Interviewer: How does a small helical binder grip a site where greasy side chains and bare glycines lie beside charged arginines? Our target is an outer membrane beta-barrel domain-containing protein from Holophagaceae.

Target sequence: MLRVLRNPVLILCAAGLAPLFAEEPKPAPETPACHTWHWRHRDRSEFAWQVQANMPAKELGTALDHTTGLGLGVQWNRYFKDGLSRRTRLEWNVFPEGGPAGTPALKTKASNYVLSFDHLYHFSGQFKGPYVLAGLGGVRWFFDRTPASGPRVSSHTTKLAVTAGAGYRFNRALSAEVRYLVSSVDRTYDGNVLQASAGIRF

Starting minibinder, 72 residues: DEARRAAAEILDEMERALRERLREAEGDGDDDDEARARFGLAGVEATRRALDQGEDISIVVIMILFVYHNFF

A model of the two together, with the target as the first chain:
């Protein structure tokens, strides 16, 4: 048995890539082109925009007076078989200025950039319907603090992050997702955020 | 310092793995896998340069994650 020759469909599929634009109805190959279709689908990439609401949790929520941050971003998905994908997501989020109610002493304004690398699993085995995700990434936080008297003080920090969440792909254009972002590499600072997002593909 | 040495070792292993994948892709004539391996190697080189220039270790780790997630 010739192991390399057990897959002659792969050879025929590879040889047949060149005439994609000239694919007039020709005699079908004896072997179906399903290997080409499966492999091209597995390696397909998809770009999407997203918008998100960010709800700071724990100590971060208290520091920002539980304001909701708004952001937008882009994501790049690499699709694999069986509903699996790898997503690279880049986002920019802004939190309105906040501070303790009735106290003019200190106000904090925050923003961040997030770059995350998620693994997605769609339960249907296709890239539609419900999915879960988990990932790793990085967050760069920017804080501007304005005391009641005195100059504005700015700071920034970069932290590693862990993500986990679930979502739903409604159709080719639209998805919705809830994701929790944990940044706790530095024990002196909590950057935990609950994110709700909508993904948009054109 | 210890994290920086570990990052350098990881980058070395990533380079070896990507060069092996590149050889396999070239032998198989797989242009897509070849391109992915070459972009991955370019990413490793960029990350090594950042590490050698004293870039923040968190940023180096993020760059390593980027290369791994997208090119492996």
């Amino acid at each position: 048995m010739l192991r390399v020759l057990r897959n002659p469909v792969l050879i025929l599929c590879a040889a047949g890539l060149a005439p994609l634009f000239a694919e007039e109805p020709k005699p079908a190959p004896e072997t179906p082109a399903c290997h080409t279709w499966h492999w091209r689908h597995r390696d397909r990439s998809e770009f999407a925009w997203q918008v998100q609401a960010n709800m700071p949790a724990k100590e971060l929520g208290t520091a920002l007076d539980h304001t909701t941050g708004l952001g937008l971003g882009v994501q790049w998905n690499r699709y694999f078989k069986d509903g699996l994908s790898r997503r690279t997501r880049l986002e920019w989020n802004v939190f309105p200025e906040g501070g303790p109610a009735g106290t003019p002493a200190l106000k904090t304004k925050a923003s961040n950039y997030v770059l995350s690398f998620d693994h997605l699993y769609h339960f249907s085995g296709q890239f539609k319907g419900p999915y879960v995700l988990a990932g790793l990434g990085g967050v760069r936080w920017f804080f501007d603090r304005t005391p009641a008297s005195g100059p504005r003080v700015s700071s920034h920090t970069t932290k590693l992050a862990v993500t986990a969440g679930a979502g739903y792909r409604f159709n080719r254009a639209l998805s919705a997702e809830v994701r929790y972002l944990v940044s706790s590499v530095d024990r002196t600072y909590d950057g935990n955020v609950l994110q709700a997002s909508a993904g948009i593909r054109f | 310092d210890e994290a920086r040495r570990a990052a350098a070792e990881i980058l070395d292993e990533m380079e070896r793995a990507l060069r092996e994948r590149l050889r396999e892709a070239e032998g198989d004539g797989d242009d897509d896998d070849e391109a992915r391996a070459r972009f991955g190697l370019a990413g490793v080189e960029a990350t090594r340069r950042a590490l050698d220039q004293g870039e923040d270790i968190s940023i180096v780790v993020i760059m390593i994650l980027f290369v791994y997630h997208n090119f492996f």

Designer: It has to cover nonpolar surface while leaving polar groups with partners. All structures and binding effects here come from computation, not measurement. Replaced residues are always the binder's, and the residues they touch are the target's.

Interviewer: What happens with Ile59→Gln/Phe66→Leu/His69→Tyr?

Designer: All three sit in helix 3. Ile59 grazes Thr158, and Phe66 rests on Phe117. His69 lies against Arg86, Phe117, Asp118 and His119, hydrogen-bonds to the backbones of Arg87 and Asp118, and bonds to Arg78 through its own backbone. The variant scores far below the start, with no reliable placement. Tyrosine may fit histidine's niche poorly, though its effect isn't isolated.

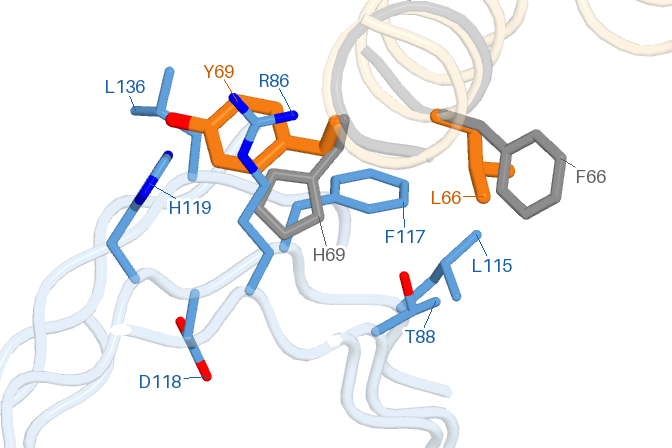
His69→Tyr and Phe66→Leu near target Arg86 and Phe117, with old side chains gray, new ones orange and target residues blue. The close-ups each come from a single predicted structure, whose polar contacts are dashed; the discussion ignores those that don't recur across predictions.

Interviewer: And Val61→Trp/Phe66→Glu/Phe72→Arg?

Designer: Val61 touches Leu160, Phe66 meets Phe117, and the terminal Phe72 brushes Arg78 and Arg86. This scores far below the start, and its position is uncertain. Putting charge against a nonpolar ring is one plausible cost.

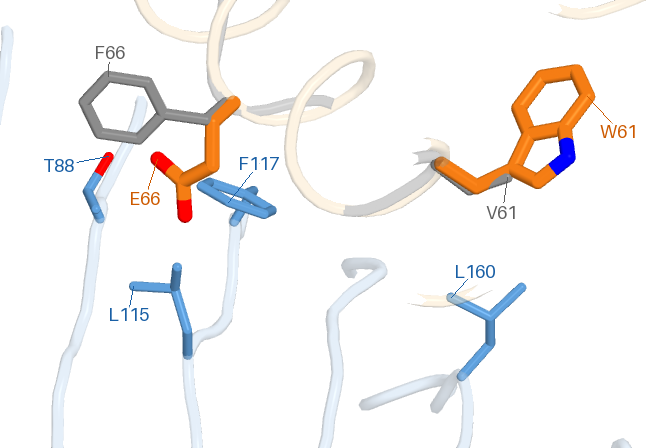
Val61→Trp and Phe66→Glu on the earlier pose, with target Phe117 and Leu160.

Interviewer: What about Ile59→Trp/His69→Met/Asn70→Gln?

Designer: Ile59 skims Thr158, His69 holds its backbone partners, and Asn70 hydrogen-bonds to Thr88 and, through its backbone, Arg78. The trial scores far below the start, without a dependable pose. Methionine cannot reproduce histidine's side-chain hydrogen bonds, which may contribute.

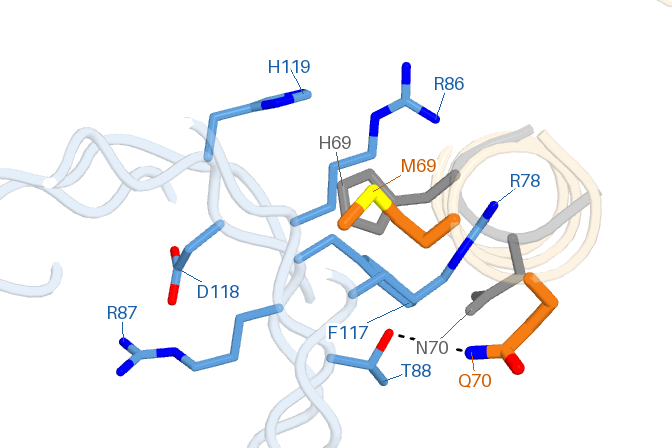
His69→Met and Asn70→Gln beside target Arg78, Thr88 and Asp118.

Interviewer: How does Asp56→Glu/Phe66→Leu/Tyr68→Asn fare?

Designer: Asp56, in a loop, has no steady partner, Phe66 leans on Phe117, and Tyr68 just reaches Arg86. The design scores far below the start. No trustworthy complex emerges, so blaming the two lost aromatic rings is conjecture.

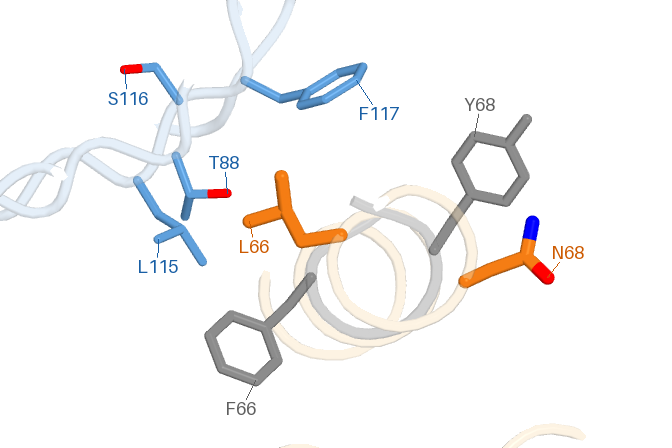
Phe66→Leu and Tyr68→Asn with target Leu115 and Phe117.

Interviewer: And Asp56→His/Leu65→Tyr/Tyr68→Ala?

Designer: Leu65 covers Phe117 and Leu136, while the other two make little or no contact. It too scores far below the start. With the docking unresolved, contacts cannot say why.

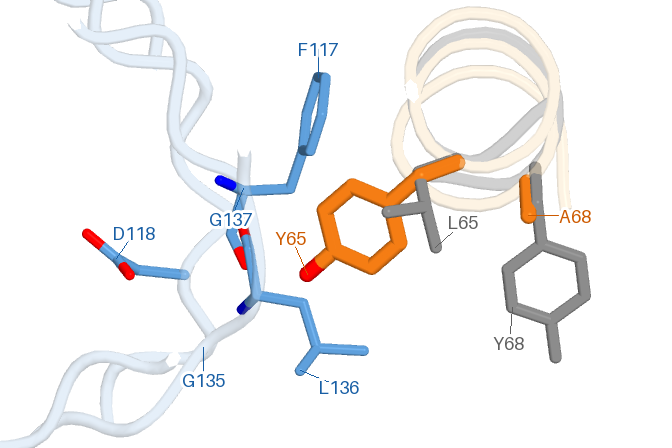
Leu65→Tyr and Tyr68→Ala on the earlier pose, near target Phe117 and Leu136.

Interviewer: What comes of Ile62→Arg/Phe71→His/Phe72→Tyr?

Designer: Ile62 lies over Gly138 and Leu160. Both phenylalanines brush Arg78, and Phe72 also Arg86. The result scores far below the start and has no convincing placement. Glycine leaves room for a neighbour's side chain, but arginine would probably bury a charge there.

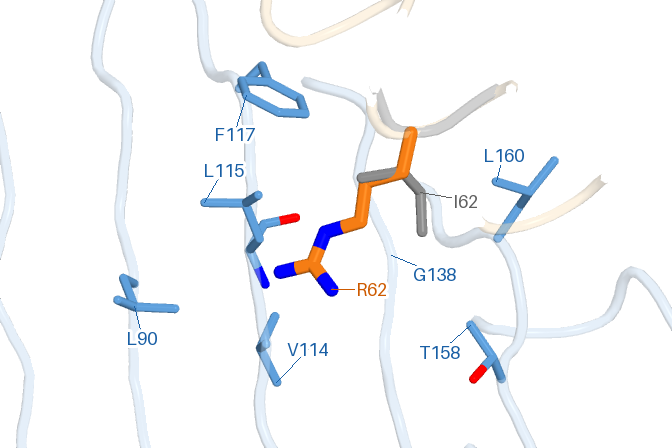
Ile62→Arg on the earlier pose, by target Phe117, Gly138 and Leu160.

Interviewer: What about Ile59→Leu/Ile62→Gln/His69→Met?

Designer: The originals meet Thr158 lightly, the Gly138 and Leu160 patch, and the niche beside Asp118, respectively. This scores below the start. In a shifted pose, Leu59 finds Ile11, Gln62 keeps Gly138 but loses Leu160, and Met69 fills the niche without bonding to Arg87 or Asp118. Either loss could matter.

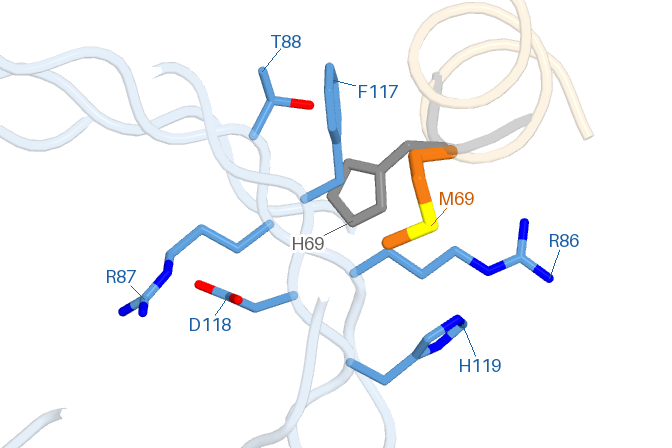
His69→Met among target Arg87, Phe117 and Asp118.

Interviewer: And Ile59→Ser/Phe66→Tyr/Phe72→Lys?

Designer: Phe66 sits on Phe117, while Ile59 grazes Thr158 and Phe72 grazes Arg78 and Arg86. Here the binder scores far below the start and cannot be placed reliably. A buried hydroxyl, or lysine near arginines, might be responsible.

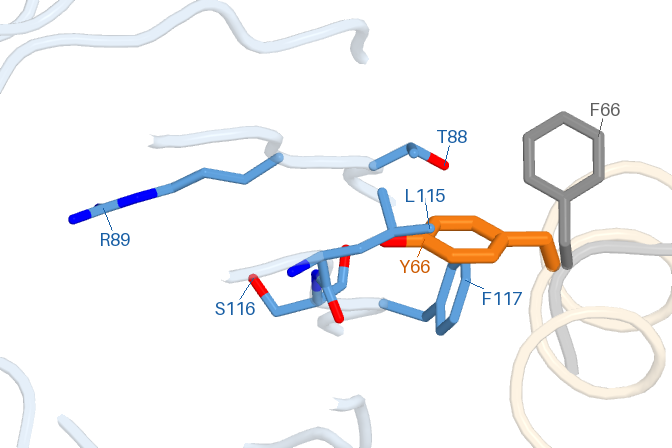
Phe66→Tyr on the earlier pose, near target Leu115 and Phe117.

Interviewer: How about Ser58→Asn/Ile59→Thr/Val61→Ile?

Designer: Early in helix 3, Ser58 skims Thr158 and Leu160, Ile59 skims Thr158, and Val61 contacts Leu160. This scores above the start and becomes the current lead, carrying all three forward. The pose shifts: Asn58 lies against Thr158 and hydrogen-bonds to its backbone, Thr59 brushes Arg140 and Thr158, and Ile61 keeps Leu160. Binder Ile62 also gains Phe117. The amide's reach and fuller nonpolar packing plausibly help, though neither is isolated.

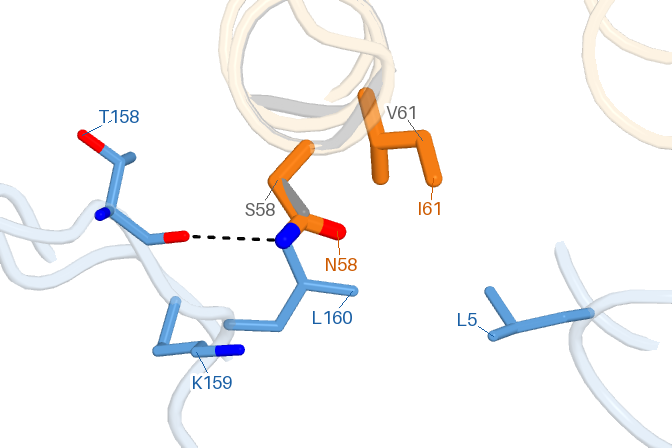
Ser58→Asn and Val61→Ile beside target Thr158, Lys159 and Leu160.

Interviewer: What does Arg23→Lys/Glu26→Lys/His69→Asn do?

Designer: The first two, in helix 1, lack steady contacts, whereas His69 bonds to the Arg87 and Asp118 backbones. The variant scores about level with the current lead, which stays. Asn69 keeps Arg78, Arg86, Arg87 and Phe117, loses Asp118 and His119, and hydrogen-bonds to Thr88. Binder Asn70 adds a bond to Trp76. The new polar contacts may offset the lost ones.

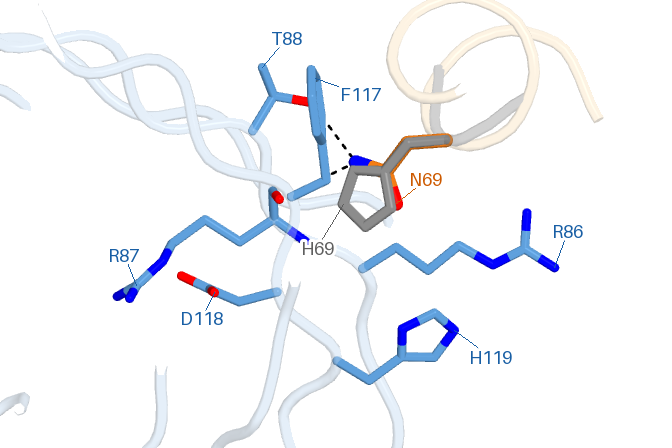
His69→Asn with target Arg87, Thr88 and Asp118.

Interviewer: And Ala6→Trp/Ile61→Asp/Ile62→Ser?

Designer: Ala6 has no regular partner. Both isoleucines touch Leu160, and Ile62 also covers Phe117 and Gly138. This scores far below the current lead. The binder moves, Trp6 grazes Asn7, Asp61 presses on Leu160, and Ser62 scarcely reaches its patch. Trading hydrocarbon for a charge and a small hydroxyl probably spoils the packing.

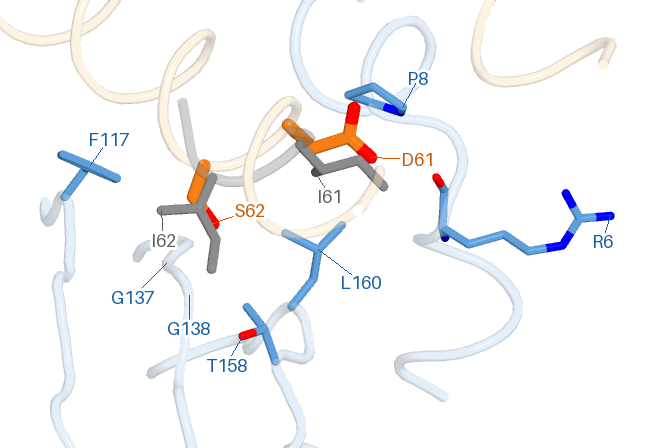
Ile61→Asp and Ile62→Ser near target Phe117, Gly138 and Leu160.

Interviewer: What about Thr59→Ile/Phe66→Trp/His69→Asn?

Designer: Thr59 brushes Arg140 and Thr158, while Phe66 and His69 share Phe117. The combination scores far below the current lead. Trp66 still meets Phe117 and Asn69 bonds to Thr88, but the pose shifts and binder Ile62 loses Phe117. Since Asn69 is tolerated in another combination, I suspect tryptophan's bulk.

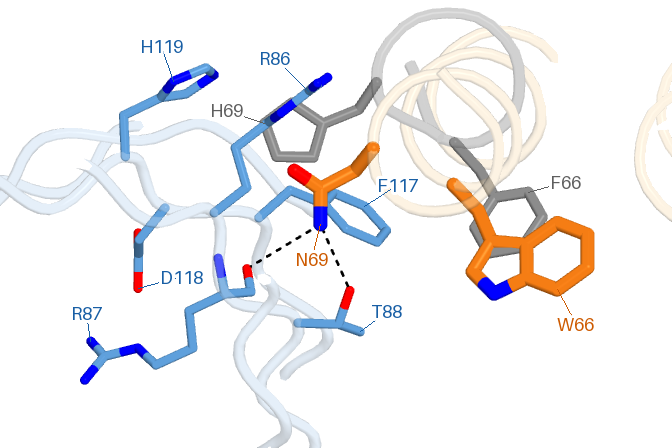
His69→Asn and Phe66→Trp by target Thr88 and Phe117.

Interviewer: How does Ile10→Phe/Tyr68→Phe/His69→Gln compare?

Designer: Ile10 makes no lasting contact, Tyr68 rests on Pro19 in the current lead, and His69 occupies its niche. The trial scores far below that lead. After a shift, Phe68 only grazes Arg86, yet Gln69 retains the backbone hydrogen bonds and adds a bond to His119. These contacts don't explain so large a drop.

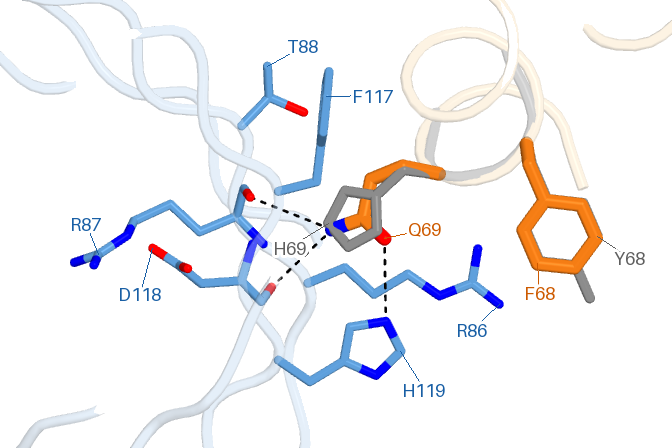
His69→Gln and Tyr68→Phe with target Arg86, Asp118 and His119.

Interviewer: And Arg36→Asp/Gln53→Asn/His69→Asn?

Designer: In helix 2, Arg36 sits near the like-charged Arg78 and Gln53 has no steady partner. His69 bonds to Arg87 and Asp118. This scores below the current lead. Asp36 forms a salt bridge with Arg42, Asn69 trades Asp118 for Thr88, and helix 1 meets target Trp37, but binder Asn58 stops packing against Thr158. The shifted arrangement may cost more than the charge pairing gains.

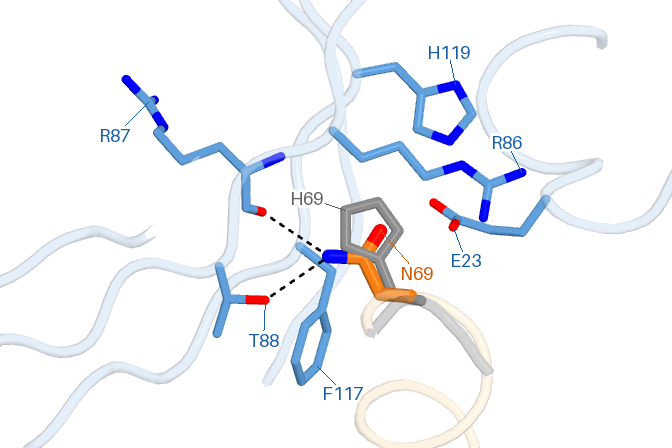
His69→Asn beside target Arg86, Arg87 and Thr88.

Interviewer: What happens with Glu2→Gln/Leu65→Tyr/Tyr68→Arg?

Designer: Glu2 touches nothing consistently, Leu65 covers Phe117 and Leu136, and Tyr68 meets Pro19. It scores roughly even with the current lead and isn't kept. The pose shifts, Tyr65 retains both partners, Arg68 skims Arg86, and binder Arg36 pairs with Asp43. A ring can apparently do leucine's job here, so the earlier drop with Tyr65 may reflect its companions or background.

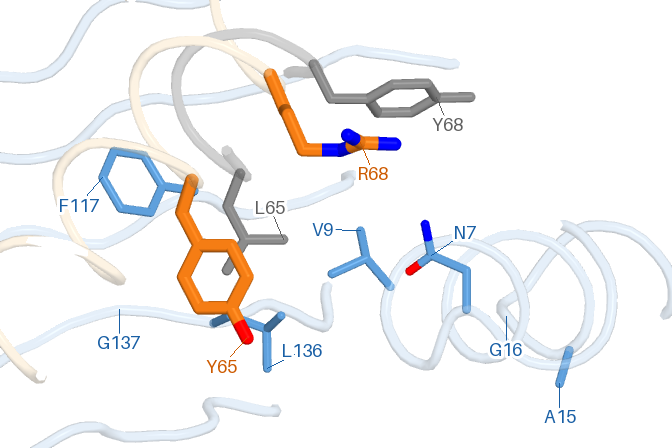
Leu65→Tyr and Tyr68→Arg near target Phe117 and Leu136.

Interviewer: And Met14→Gln/Glu20→Ala/Phe39→Met?

Designer: The first two lie in helix 1 and the third in helix 2, none steadily touching the target. The design scores above the current lead and takes its place, with all three retained. The pose shifts, but the new residues have no steady partners either, so direct contacts don't explain it. Altered packing between the binder's helices is one possibility.

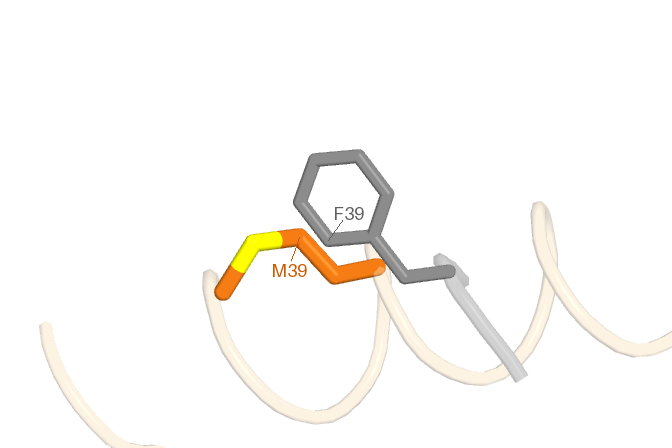
Phe39→Met, with no target residue close enough to draw.

Interviewer: What about Asp56→Thr/Tyr68→Leu/His69→Asn?

Designer: Asp56 now grazes Thr158, Tyr68 grazes Arg86, and His69 keeps its network. Against the current lead, this scores below. The binder shifts, Thr56 loses touch, Leu68 still brushes Arg86, and Asn69 exchanges Asp118 and His119 for Thr88. Binder Asn58 also loses its packing against Thr158. Several small losses may add up.

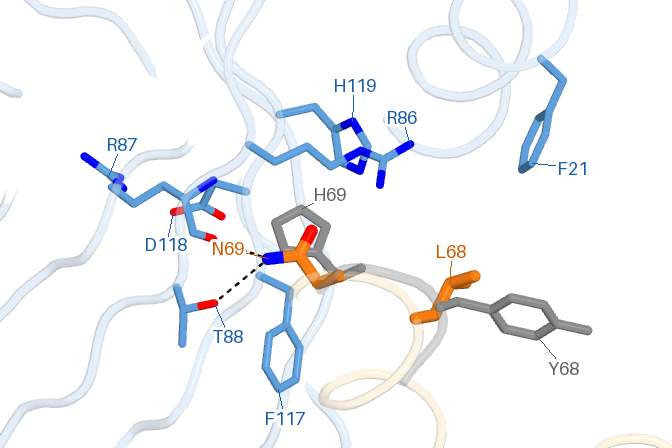
His69→Asn and Tyr68→Leu with target Arg86, Thr88 and Phe117.

Interviewer: How does Asp28→Glu/Ile62→Phe/His69→Val fare?

Designer: Asp28, in helix 1, forms a salt bridge with target Lys26. Ile62 covers Phe117, Gly138 and Leu160, and His69 bonds to Arg87 and Asp118. The variant scores far below the current lead, with no credible pose. Valine's side chain cannot hydrogen-bond, and phenylalanine may crowd the patch.

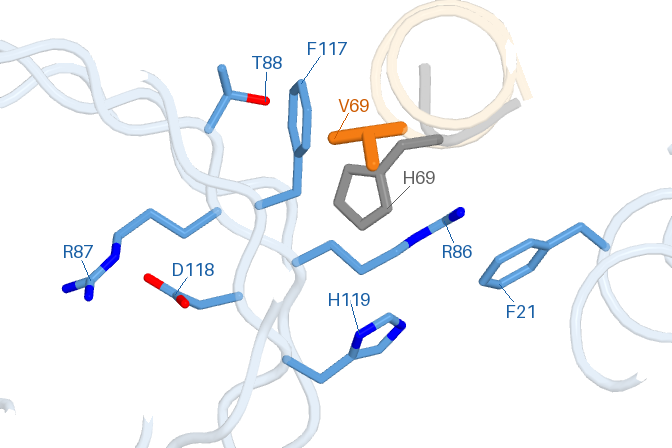
His69→Val among target Arg87, Phe117 and Asp118.

Interviewer: Which design is best overall?

Designer: The one carrying Met14→Gln/Glu20→Ala/Phe39→Met/Ser58→Asn/Ile59→Thr/Val61→Ile. It scores far above the start, and its interface is predicted with confidence.

Final sequence: DEARRAAAEILDEQERALRARLREAEGDGDDDDEARARMGLAGVEATRRALDQGEDINTVIIMILFVYHNFF

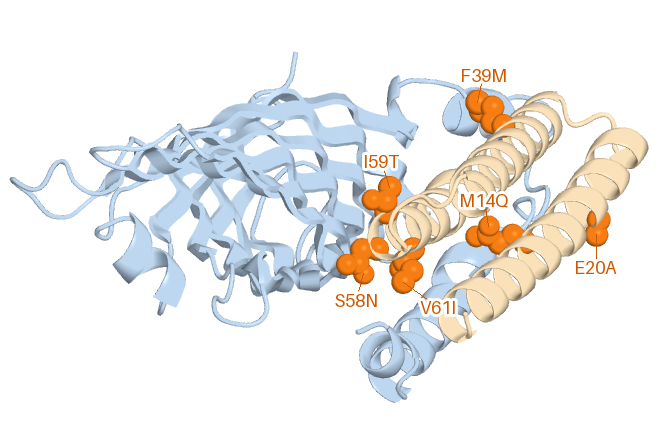
The final complex, with the target pale blue, the binder pale orange and side chains that differ from the start as orange spheres.

Interviewer: So what does this target want from a binder?

Designer: The predictions favor a helix with a nonpolar middle and hydrogen bonds at both ends. In the middle, binder Ile61 and Ile62 cover target Leu160, with Ile62 also over Gly138, while Ile62, Leu65 and Phe66 surround target Phe117. Position 65 can take tyrosine in at least one setting.

At one end, binder Asn58 bonds to the Thr158 backbone. At the other, His69 combines packing with bonds to the Arg87 and Asp118 backbones, and Asn70 engages Arg78 and Thr88. Asparagine at 69 holds level in only one combination, so histidine is the safer choice. Binder Asp28 adds a salt bridge to target Lys26, and positions outside the interface deserve attention too.

Because the replacements come in groups, the cautions are inferences. For predicted binding, avoid charged or polar side chains at 61 and 62, extra bulk at 62, departures from phenylalanine at 66, and side chains at 69 that cannot hydrogen-bond.